# Fitting a minibinder to ribosomal protein bS16

The binder covers a stretch of β-sheet and its neighbouring loops on small ribosomal subunit protein bS16 from Thioalkalivibrio sulfidiphilus. This surface mixes aromatic rings, aliphatic and polar side chains, and backbone groups available for hydrogen bonding. All structures and outcomes here are computed predictions, and none has been measured at the bench.

Target sequence: MVTIRLARGGAKKAPFYHIVVTDSRSPRDSGYIEQLGYFNPVARGQEVRLHMNQERIEHWVSKGAQTSERVGKLLADFRKQNQA

Starting binder, 68 residues: SRAALYRQYARPALAMLWYSVRENGPLSERSIAKVRTNFRNIFADTRPDPALLRRAFDDAVAEVLAEQ

Predicted complex (target, then binder):
């Protein structure tokens, strides 16, 4: 099963999350099909907190990919900020 | 500003390359090309400055190569 999930990177005091497509048959932290965006919860100033390739995400969902709960929430937030 | 845009591109570029190193090992021509495509696609719908986007990514590649 193909899943869209967060993968934590960055430093201990400066977390950074990658939004990635993975195959559930692979070990959890051992690979990715595609990097689709990022989430920087400690973004400051002009730094972008959340950005993702919505078109690629929709492509994978149309092929049956599942989004994790956290990615689902982030996707909804991203769609709201871009509807203006 | 171009400086602010550069920083907005450079940080995720660096992060995405280090994530690729973690998952796929030291950067290779193939892994750089894969991350470059993903990086460009993330910003495709924002009408990016293509020269600045490319510069930010190339700088990040050079930084990672220097550190591994």
């Amino acid at each position: 099963m193909v899943t869209i999930r967060l993968a934590r990177g960055g430093a201990k005091k400066a977390p950074f999350y990658h939004i990635v497509v993975t195959d559930s048959r692979s070990p959890r932290d051992s690979g990715y099909i595609e990097q689709l965006g990022y989430f920087n919860p400690v973004a400051r100033g002009q730094e972008v907190r959340l950005h993702m390739n919505q078109e690629r995400i929709e492509h994978w969902v149309s092929k049956g990919a599942q989004t994790s709960e956290r990615v689902g929430k982030l996707l909804a937030d991203f769609r709201k900020q871009n509807q203006a | 500003s171009r400086a602010a845009l550069y920083r907005q591109y450079a940080r995720p570029a660096l992060a995405m390359l280090w994530y690729s190193v973690r998952e796929n090992g030291p950067l290779s021509e193939r892994s750089i090309a894969k991350v470059r495509t993903n990086f460009r696609n993330i910003f495709a719908d924002t009408r990016p400055d293509p020269a600045l986007l490319r510069r930010a990514f190339d700088d990040a590649v050079a930084e990672v190569l220097a550190e591994q």

The binder meets the target through helices 1 and 2. Each mutant is made from the working design, the best so far, and compared with it. Mutations are always in the binder, and target residues are marked as such.

## Helix 1 and the loop around target Tyr32

Q: Should we worry that Tyr19→Trp, Glu23→Arg and Thr46→Glu might wreck binding?

A: Yes, binding is predicted to worsen greatly. In the starting design, Tyr19 nestles among target Ala7, His18, Val20, Tyr32 and Gln35, Glu23 rests on target Gly31 and Tyr32, and Thr46 grazes target His51. The mutant cannot be placed reliably, so its contacts are unknown. Tryptophan may fit the tyrosine's site poorly, but either other mutation could be responsible.

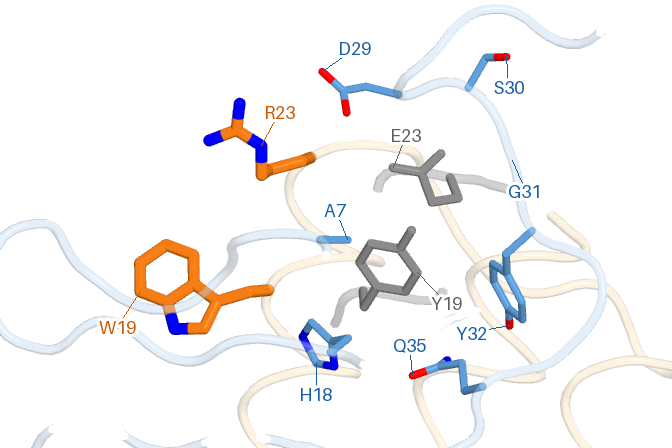
Tyr19→Trp and Glu23→Arg are overlaid on the earlier pose near target His18 and Tyr32, with old side chains gray, new ones orange and target residues blue. Throughout, dashed lines are the polar contacts of just the one model drawn; the description keeps to bonds found in a majority of the models.

Q: With Glu23→Asn and Asn38→His, is the mutant a tighter or looser binder than the working design?

A: Much looser, by prediction. Asn38 originally lies against target Gln35 and hydrogen-bonds to its backbone. A histidine ring may not reproduce that geometry, and the shorter Asn23 may fall short of the target loop. Without a dependable structure, both ideas are guesses.

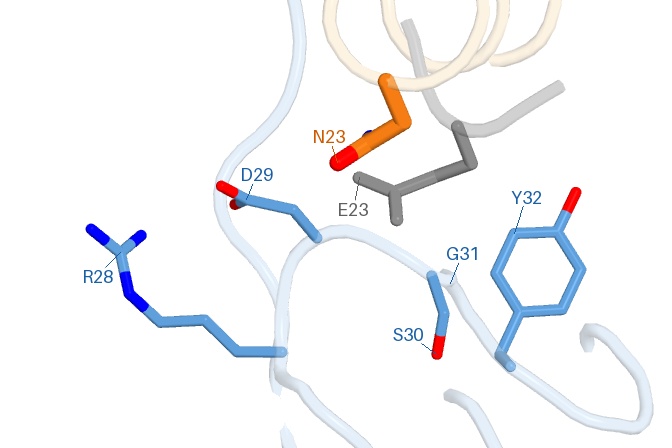
Glu23→Asn is shown beside target Ser30, Gly31 and Tyr32.

Q: Are Glu23→Arg and Asp45→Lys likely to strengthen binding?

A: No, they are expected to weaken it sharply. Glu23 lies on the target loop, while Asp45 only brushes target His51. Both mutations turn a negative charge positive, which this surface may disfavor, but no convincing arrangement emerges to test that explanation.

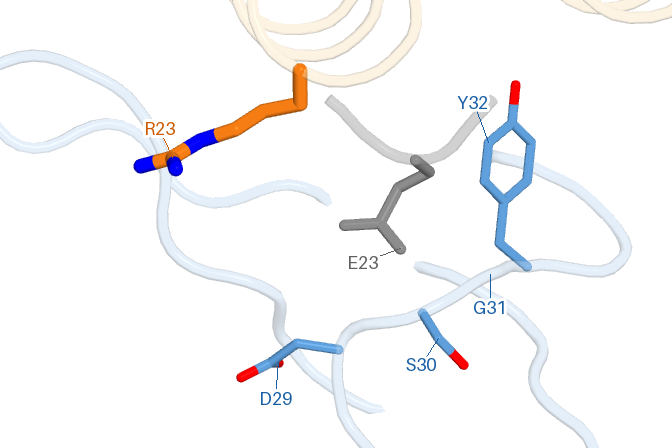
Glu23→Arg is overlaid on the earlier pose beside target Asp29 through Tyr32.

Q: Evaluate Ala4→Val, Tyr19→Asn and Asn41→Lys: better binder, worse binder or equivalent?

A: A far worse predicted binder, with no trustworthy placement. Beforehand, Ala4 skims target Gln46 and the Asn41 backbone hydrogen-bonds to target Asn53. Losing the broadly packed Tyr19 ring is a plausible cause, since asparagine is small and polar.

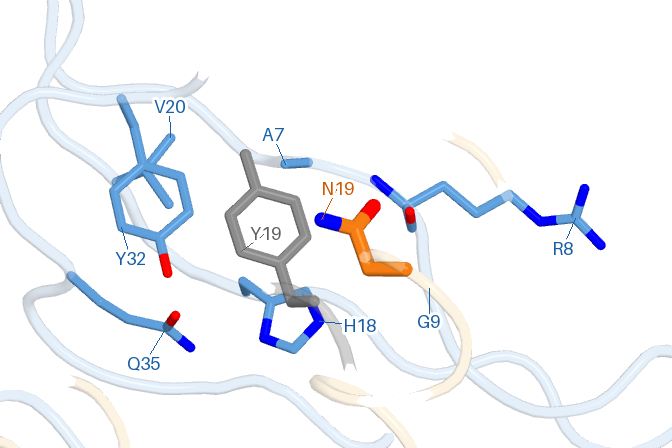
Tyr19→Asn is shown among target Ala7, His18, Val20, Tyr32 and Gln35.

Q: Is there reason to fear that Asn24→Gly and Thr46→Ile will spoil binding?

A: No, they are predicted to enhance it. Position 24 trades a faint contact with target Tyr32 for one with target Ser30, and position 46 still just reaches target His51. Elsewhere, binder Phe43 gains packing against target Tyr38. That suggests a small shift in seating, as the mutated residues' own contacts explain little. Both mutations enter the working design.

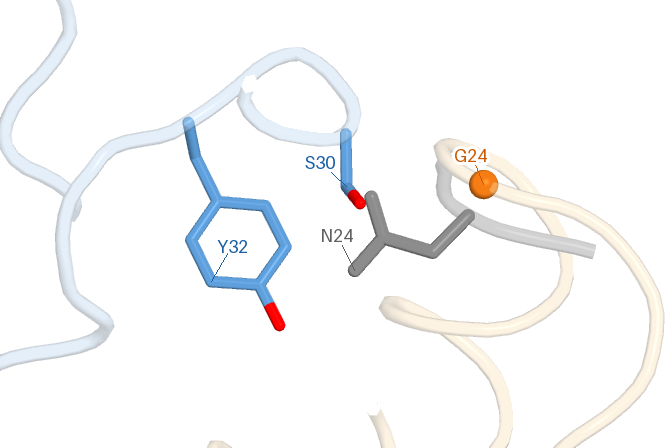
Asn24→Gly is shown near target Ser30 and Tyr32.

Q: Do Tyr19→Trp, Glu23→Arg and Asp45→Gln make the new working design tighter or looser?

A: Far looser in the prediction. Asp45 hydrogen-bonds to target His51 in the working design, but the mutant has no reliable structure for comparison. The Trp19 and Arg23 pair has now fared badly with different partners, casting suspicion on changes beside target Tyr32.

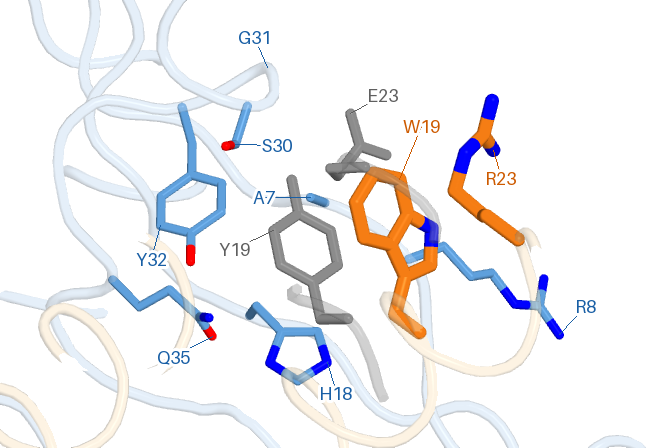
Tyr19→Trp and Glu23→Arg are overlaid on the earlier pose near target His18, Gly31 and Tyr32.

## The strands bearing target Phe16, Gln35 and Tyr38

Q: Is Pro12→Ile with Thr37→Arg likely to strengthen binding?

A: Yes, predicted binding improves. Pro12 contacts target Tyr38, whereas Ile12 reaches both target Phe16 and Tyr38. Binder Ser20 also settles against target Tyr32, and Glu23 regains target Gly31. Position 37 has no lasting contact before or after. Isoleucine probably helps by covering the aromatic rings and suiting a helix better than proline, though it is not tested alone. Both mutations are kept.

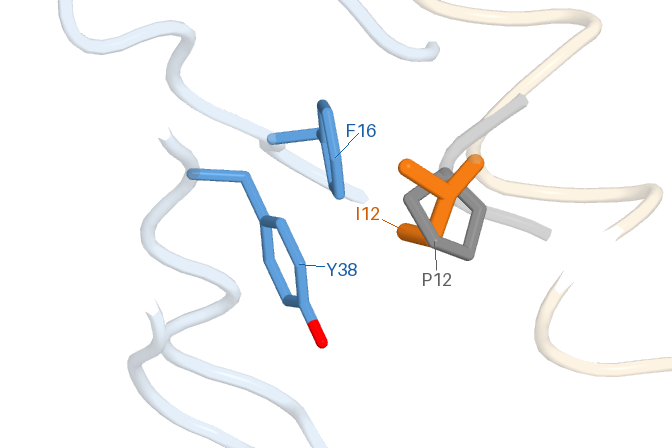
Pro12→Ile is shown beside target Phe16 and Tyr38.

Q: How does the mutant with Gly24→Asn, Asn38→Asp and Arg54→Glu rate: better, worse or equivalent?

A: About equivalent in predicted binding. Asn24 lightly touches more of the target loop, and position 54, in helix 3, still has no steady partner. Asp38 keeps the packing on target Glu34 and Gln35 and the bond to the latter's backbone, which may make its closeness to the negative target Glu34 tolerable. The working design is unchanged.

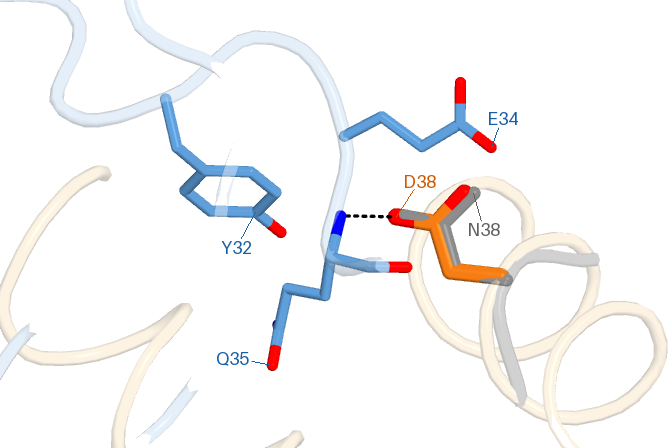
Asn38→Asp is shown with target Tyr32, Glu34 and Gln35.

Q: Might Gln8→Arg and Asp45→Gln ruin binding?

A: Yes, a large loss is predicted. Gln8 sits loosely by target Gln46, Glu47 and Val48, and Asp45 bonds to target His51. Arginine could in principle pair with that glutamate, yet no credible complex forms. The contacts do not explain why.

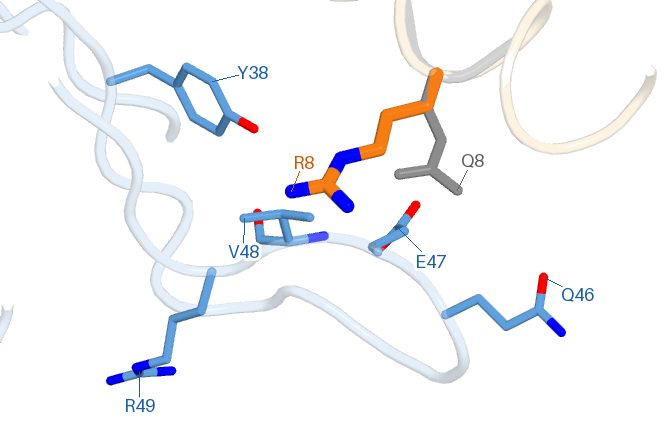
Gln8→Arg is overlaid on the earlier pose near target Tyr38, Glu47 and Val48.

Q: Does Ala15→His with Asp45→Gln give a tighter or looser binder?

A: A much looser one, as modelled, and its position is uncertain. The small Ala15 lies directly against target Phe16, where a histidine ring may lack room. Its effect cannot be separated from that of Gln45.

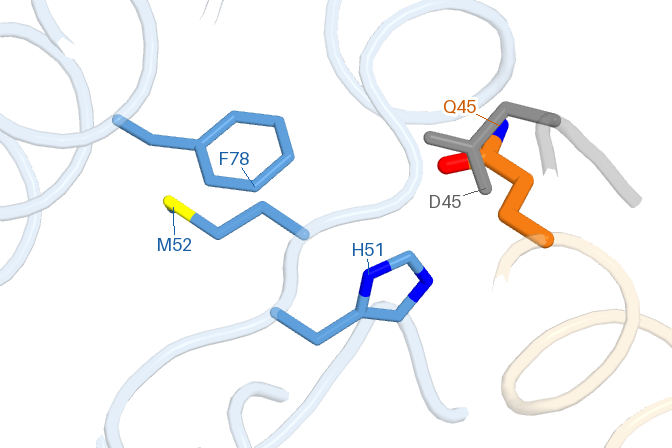
Asp45→Gln is shown near target His51, Met52 and Phe78.

Q: Should Arg11→Lys, Lys34→Val and Ile42→Leu strengthen binding?

A: No, computed binding is far weaker. In the working design, Arg11 forms a salt bridge with target Glu47, Lys34 bonds to the backbone of target Tyr32, and Ile42 covers target Leu36 and Gly37. Valine cannot make a side-chain hydrogen bond, and even the conservative swaps alter reach or shape. With no reliable placement, the cause stays open.

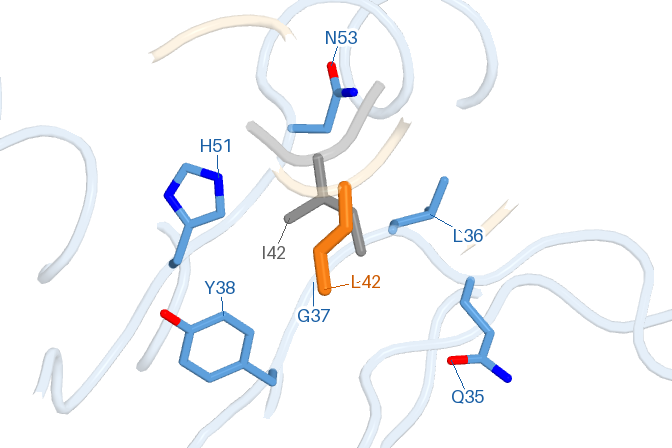
Ile42→Leu is shown near target Leu36, Gly37 and His51.

Q: Judge Met16→Leu and Asp45→Asn: better, worse or equivalent?

A: Far worse, by prediction. Leu16 keeps methionine's packing and backbone hydrogen bond with target Gln35. However, Asn45 loses the bond to target His51, and binder Ser20 and Glu23 lose their packing on target Tyr32 and Gly31, respectively. The interface appears to loosen at both ends.

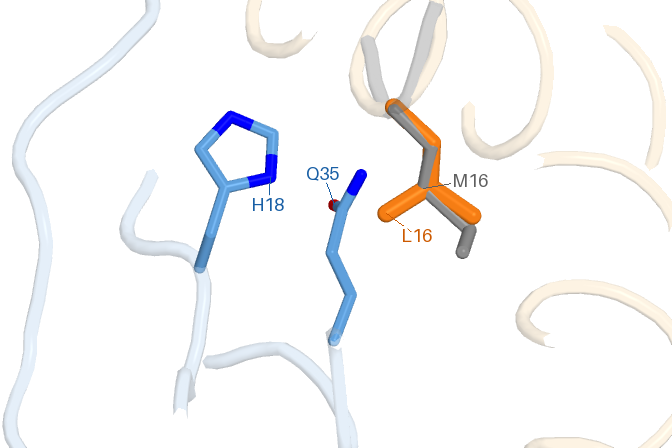
Met16→Leu is shown with target His18 and Gln35.

Q: Should we be concerned about Tyr19→Asn, Gly24→Asn and Val35→Thr?

A: Yes, binding is expected to fall steeply, and the new contacts cannot be read. Gly24 only grazes target Ser30, as Val35 does target Tyr32 and Gln35. Since Asn24 appeared earlier in a neutral mutant, removing the Tyr19 ring is the likeliest cause.

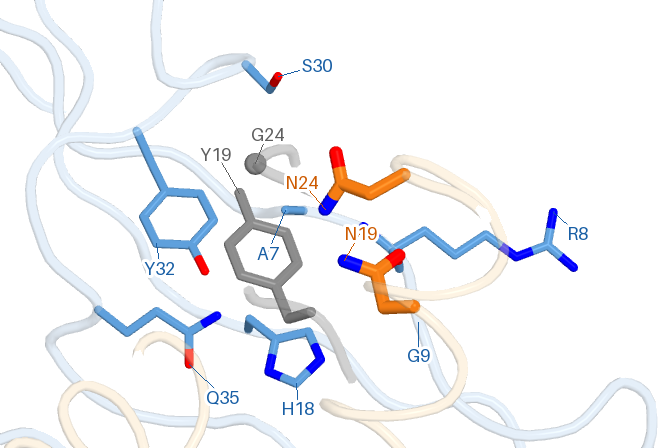
Tyr19→Asn and Gly24→Asn are shown near target His18, Ser30 and Tyr32.

## Helix 2 and the region around target His51

Q: Is the mutant carrying Ser20→Arg and Asp45→Ser tighter or looser than the working design?

A: It is predicted to be much looser. Arg20 lies against target Tyr32 as serine does, but Ser45 no longer holds target His51. This echoes Asn45 and suggests that the lost bond matters, although the bulk and charge of Arg20 could contribute.

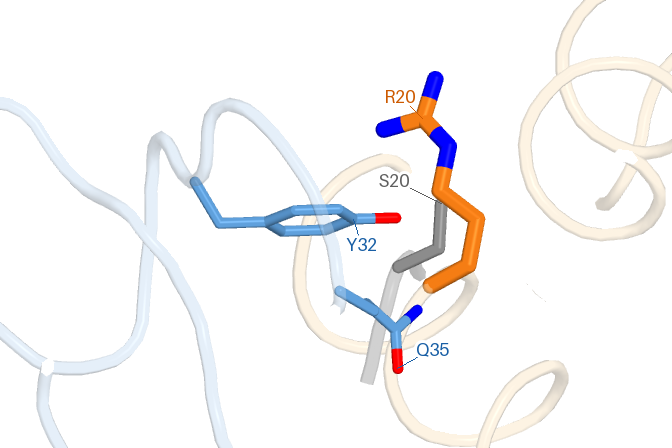
Ser20→Arg is shown beside target Tyr32 and Gln35.

Q: Are Asn38→Asp, Phe43→Glu and Asp45→Gln likely to improve binding?

A: Yes, stronger binding is predicted. Phe43 packs against target Tyr38 and His51, whereas Glu43 hydrogen-bonds to that tyrosine. The longer Gln45 lies against target His51 and bonds to both it and target Asn53. Asp38 keeps asparagine's contacts despite the like charge of target Glu34.

Binder Gln8 also gains a bond to target Tyr38, Ile42 packs on that ring, and Ile46 reaches target Val48. These gains seem to outweigh the lost backbone bonds from Asn41 and Ile42 to target Asn53 and His51. Gln45 appeared in several poor mutants, so either its companions caused those losses or its value depends on context. All three mutations join the working design.

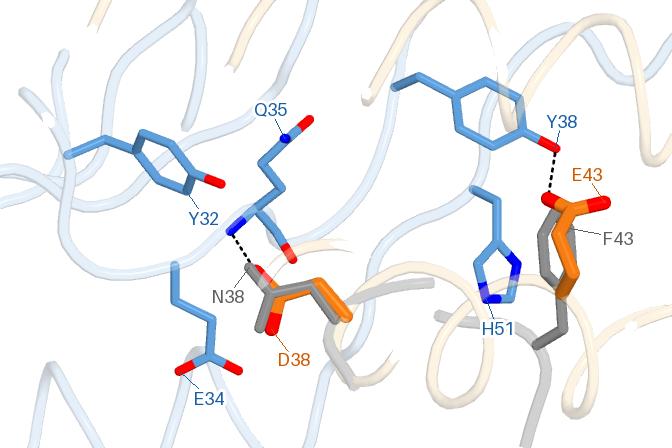
Asn38→Asp and Phe43→Glu are shown with target Glu34, Gln35, Tyr38 and His51.

Q: Evaluate Gln8→Tyr, Ile42→Ser and Ile46→His: better, worse or equivalent?

A: A far worse binder in the prediction. Tyr8 keeps the bond to target Tyr38 and adds packing on target Glu47 and Val48. Ser42 trades packing on target Leu36, Gly37 and Tyr38 for hydrogen bonds to target His51. His46 loses hold of target Val48 and His51, and Gln45 releases target Asn53. The new contacts apparently cannot replace the isoleucines' nonpolar packing.

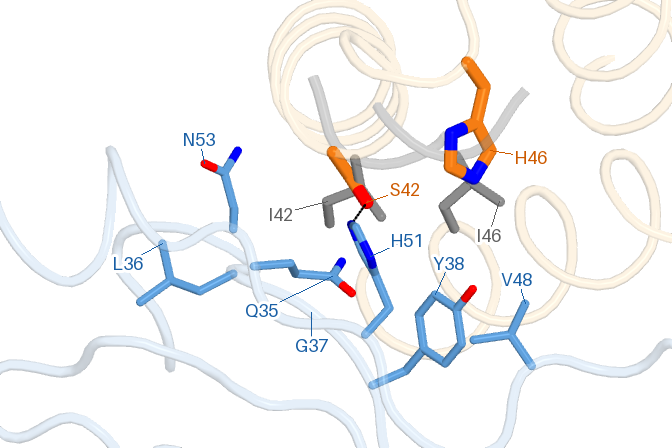
Ile42→Ser and Ile46→His are shown near target Leu36, Tyr38, Val48 and His51.

Q: Could Tyr19→Val, Asn41→Leu and Ile46→Ser wreck binding?

A: Yes, predicted binding is much worse. Val19 keeps target Ala7, His18 and Gln35 but loses target Val20 and Tyr32. Ser46 gives up target Val48 and only brushes target His51, while position 41 stays marginal beside target Asn53. Binder Ala15 and Met16 gain packing on target His18, and Glu23 pairs with target Arg5. However, Gln8 and Glu43 lose their bonds to target Tyr38, and Gln45 its bond to target His51. The smaller side chains may let the binder shift.

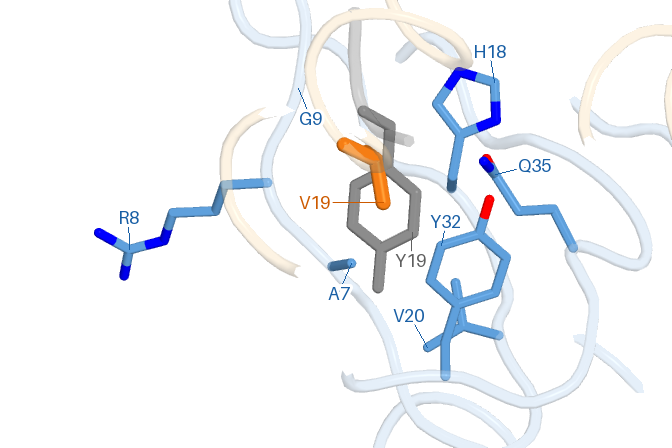
Tyr19→Val is shown among target Ala7, His18, Val20, Tyr32 and Gln35.

## The whole interface

The best design carries Pro12→Ile, Asn24→Gly, Thr37→Arg, Asn38→Asp, Phe43→Glu, Asp45→Gln and Thr46→Ile. It is predicted to bind far better than the start, with a confidently modelled interface.

Final sequence: SRAALYRQYARIALAMLWYSVREGGPLSERSIAKVRRDFRNIEAQIRPDPALLRRAFDDAVAEVLAEQ

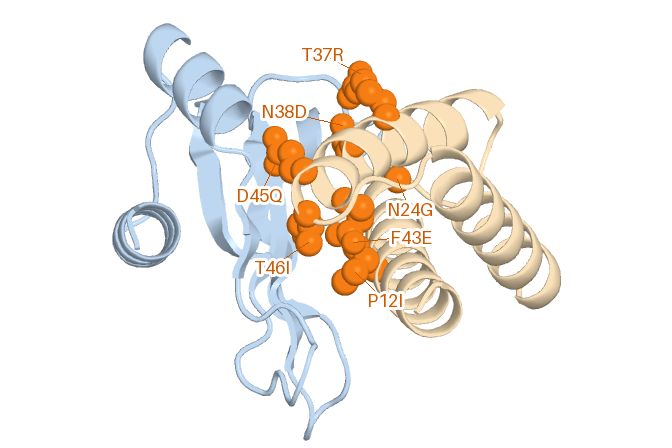
The final complex shows the target in pale blue and the binder in pale orange, with side chains that differ from the start as orange spheres.

Because mutations come in groups, preferences at single positions are inferences. On helix 1, the predictions favor tyrosine at 19, isoleucine at 12 against target Phe16 and Tyr38, and a small residue at 15. They also favor keeping Glu23 on the target loop and Arg11 beside target Glu47.

On helix 2, they favor nonpolar isoleucines at 42 and 46, surrounded by hydrogen-bonding side chains: Lys34 and either Asn or Asp at 38 for the target backbone, Glu43 for target Tyr38, and a residue at 45 that holds target His51, here glutamine. They argue against replacing Tyr19 or Glu23, enlarging Ala15, putting Asn or Ser at 45, or exchanging the packing at 42 and 46 for polar side chains.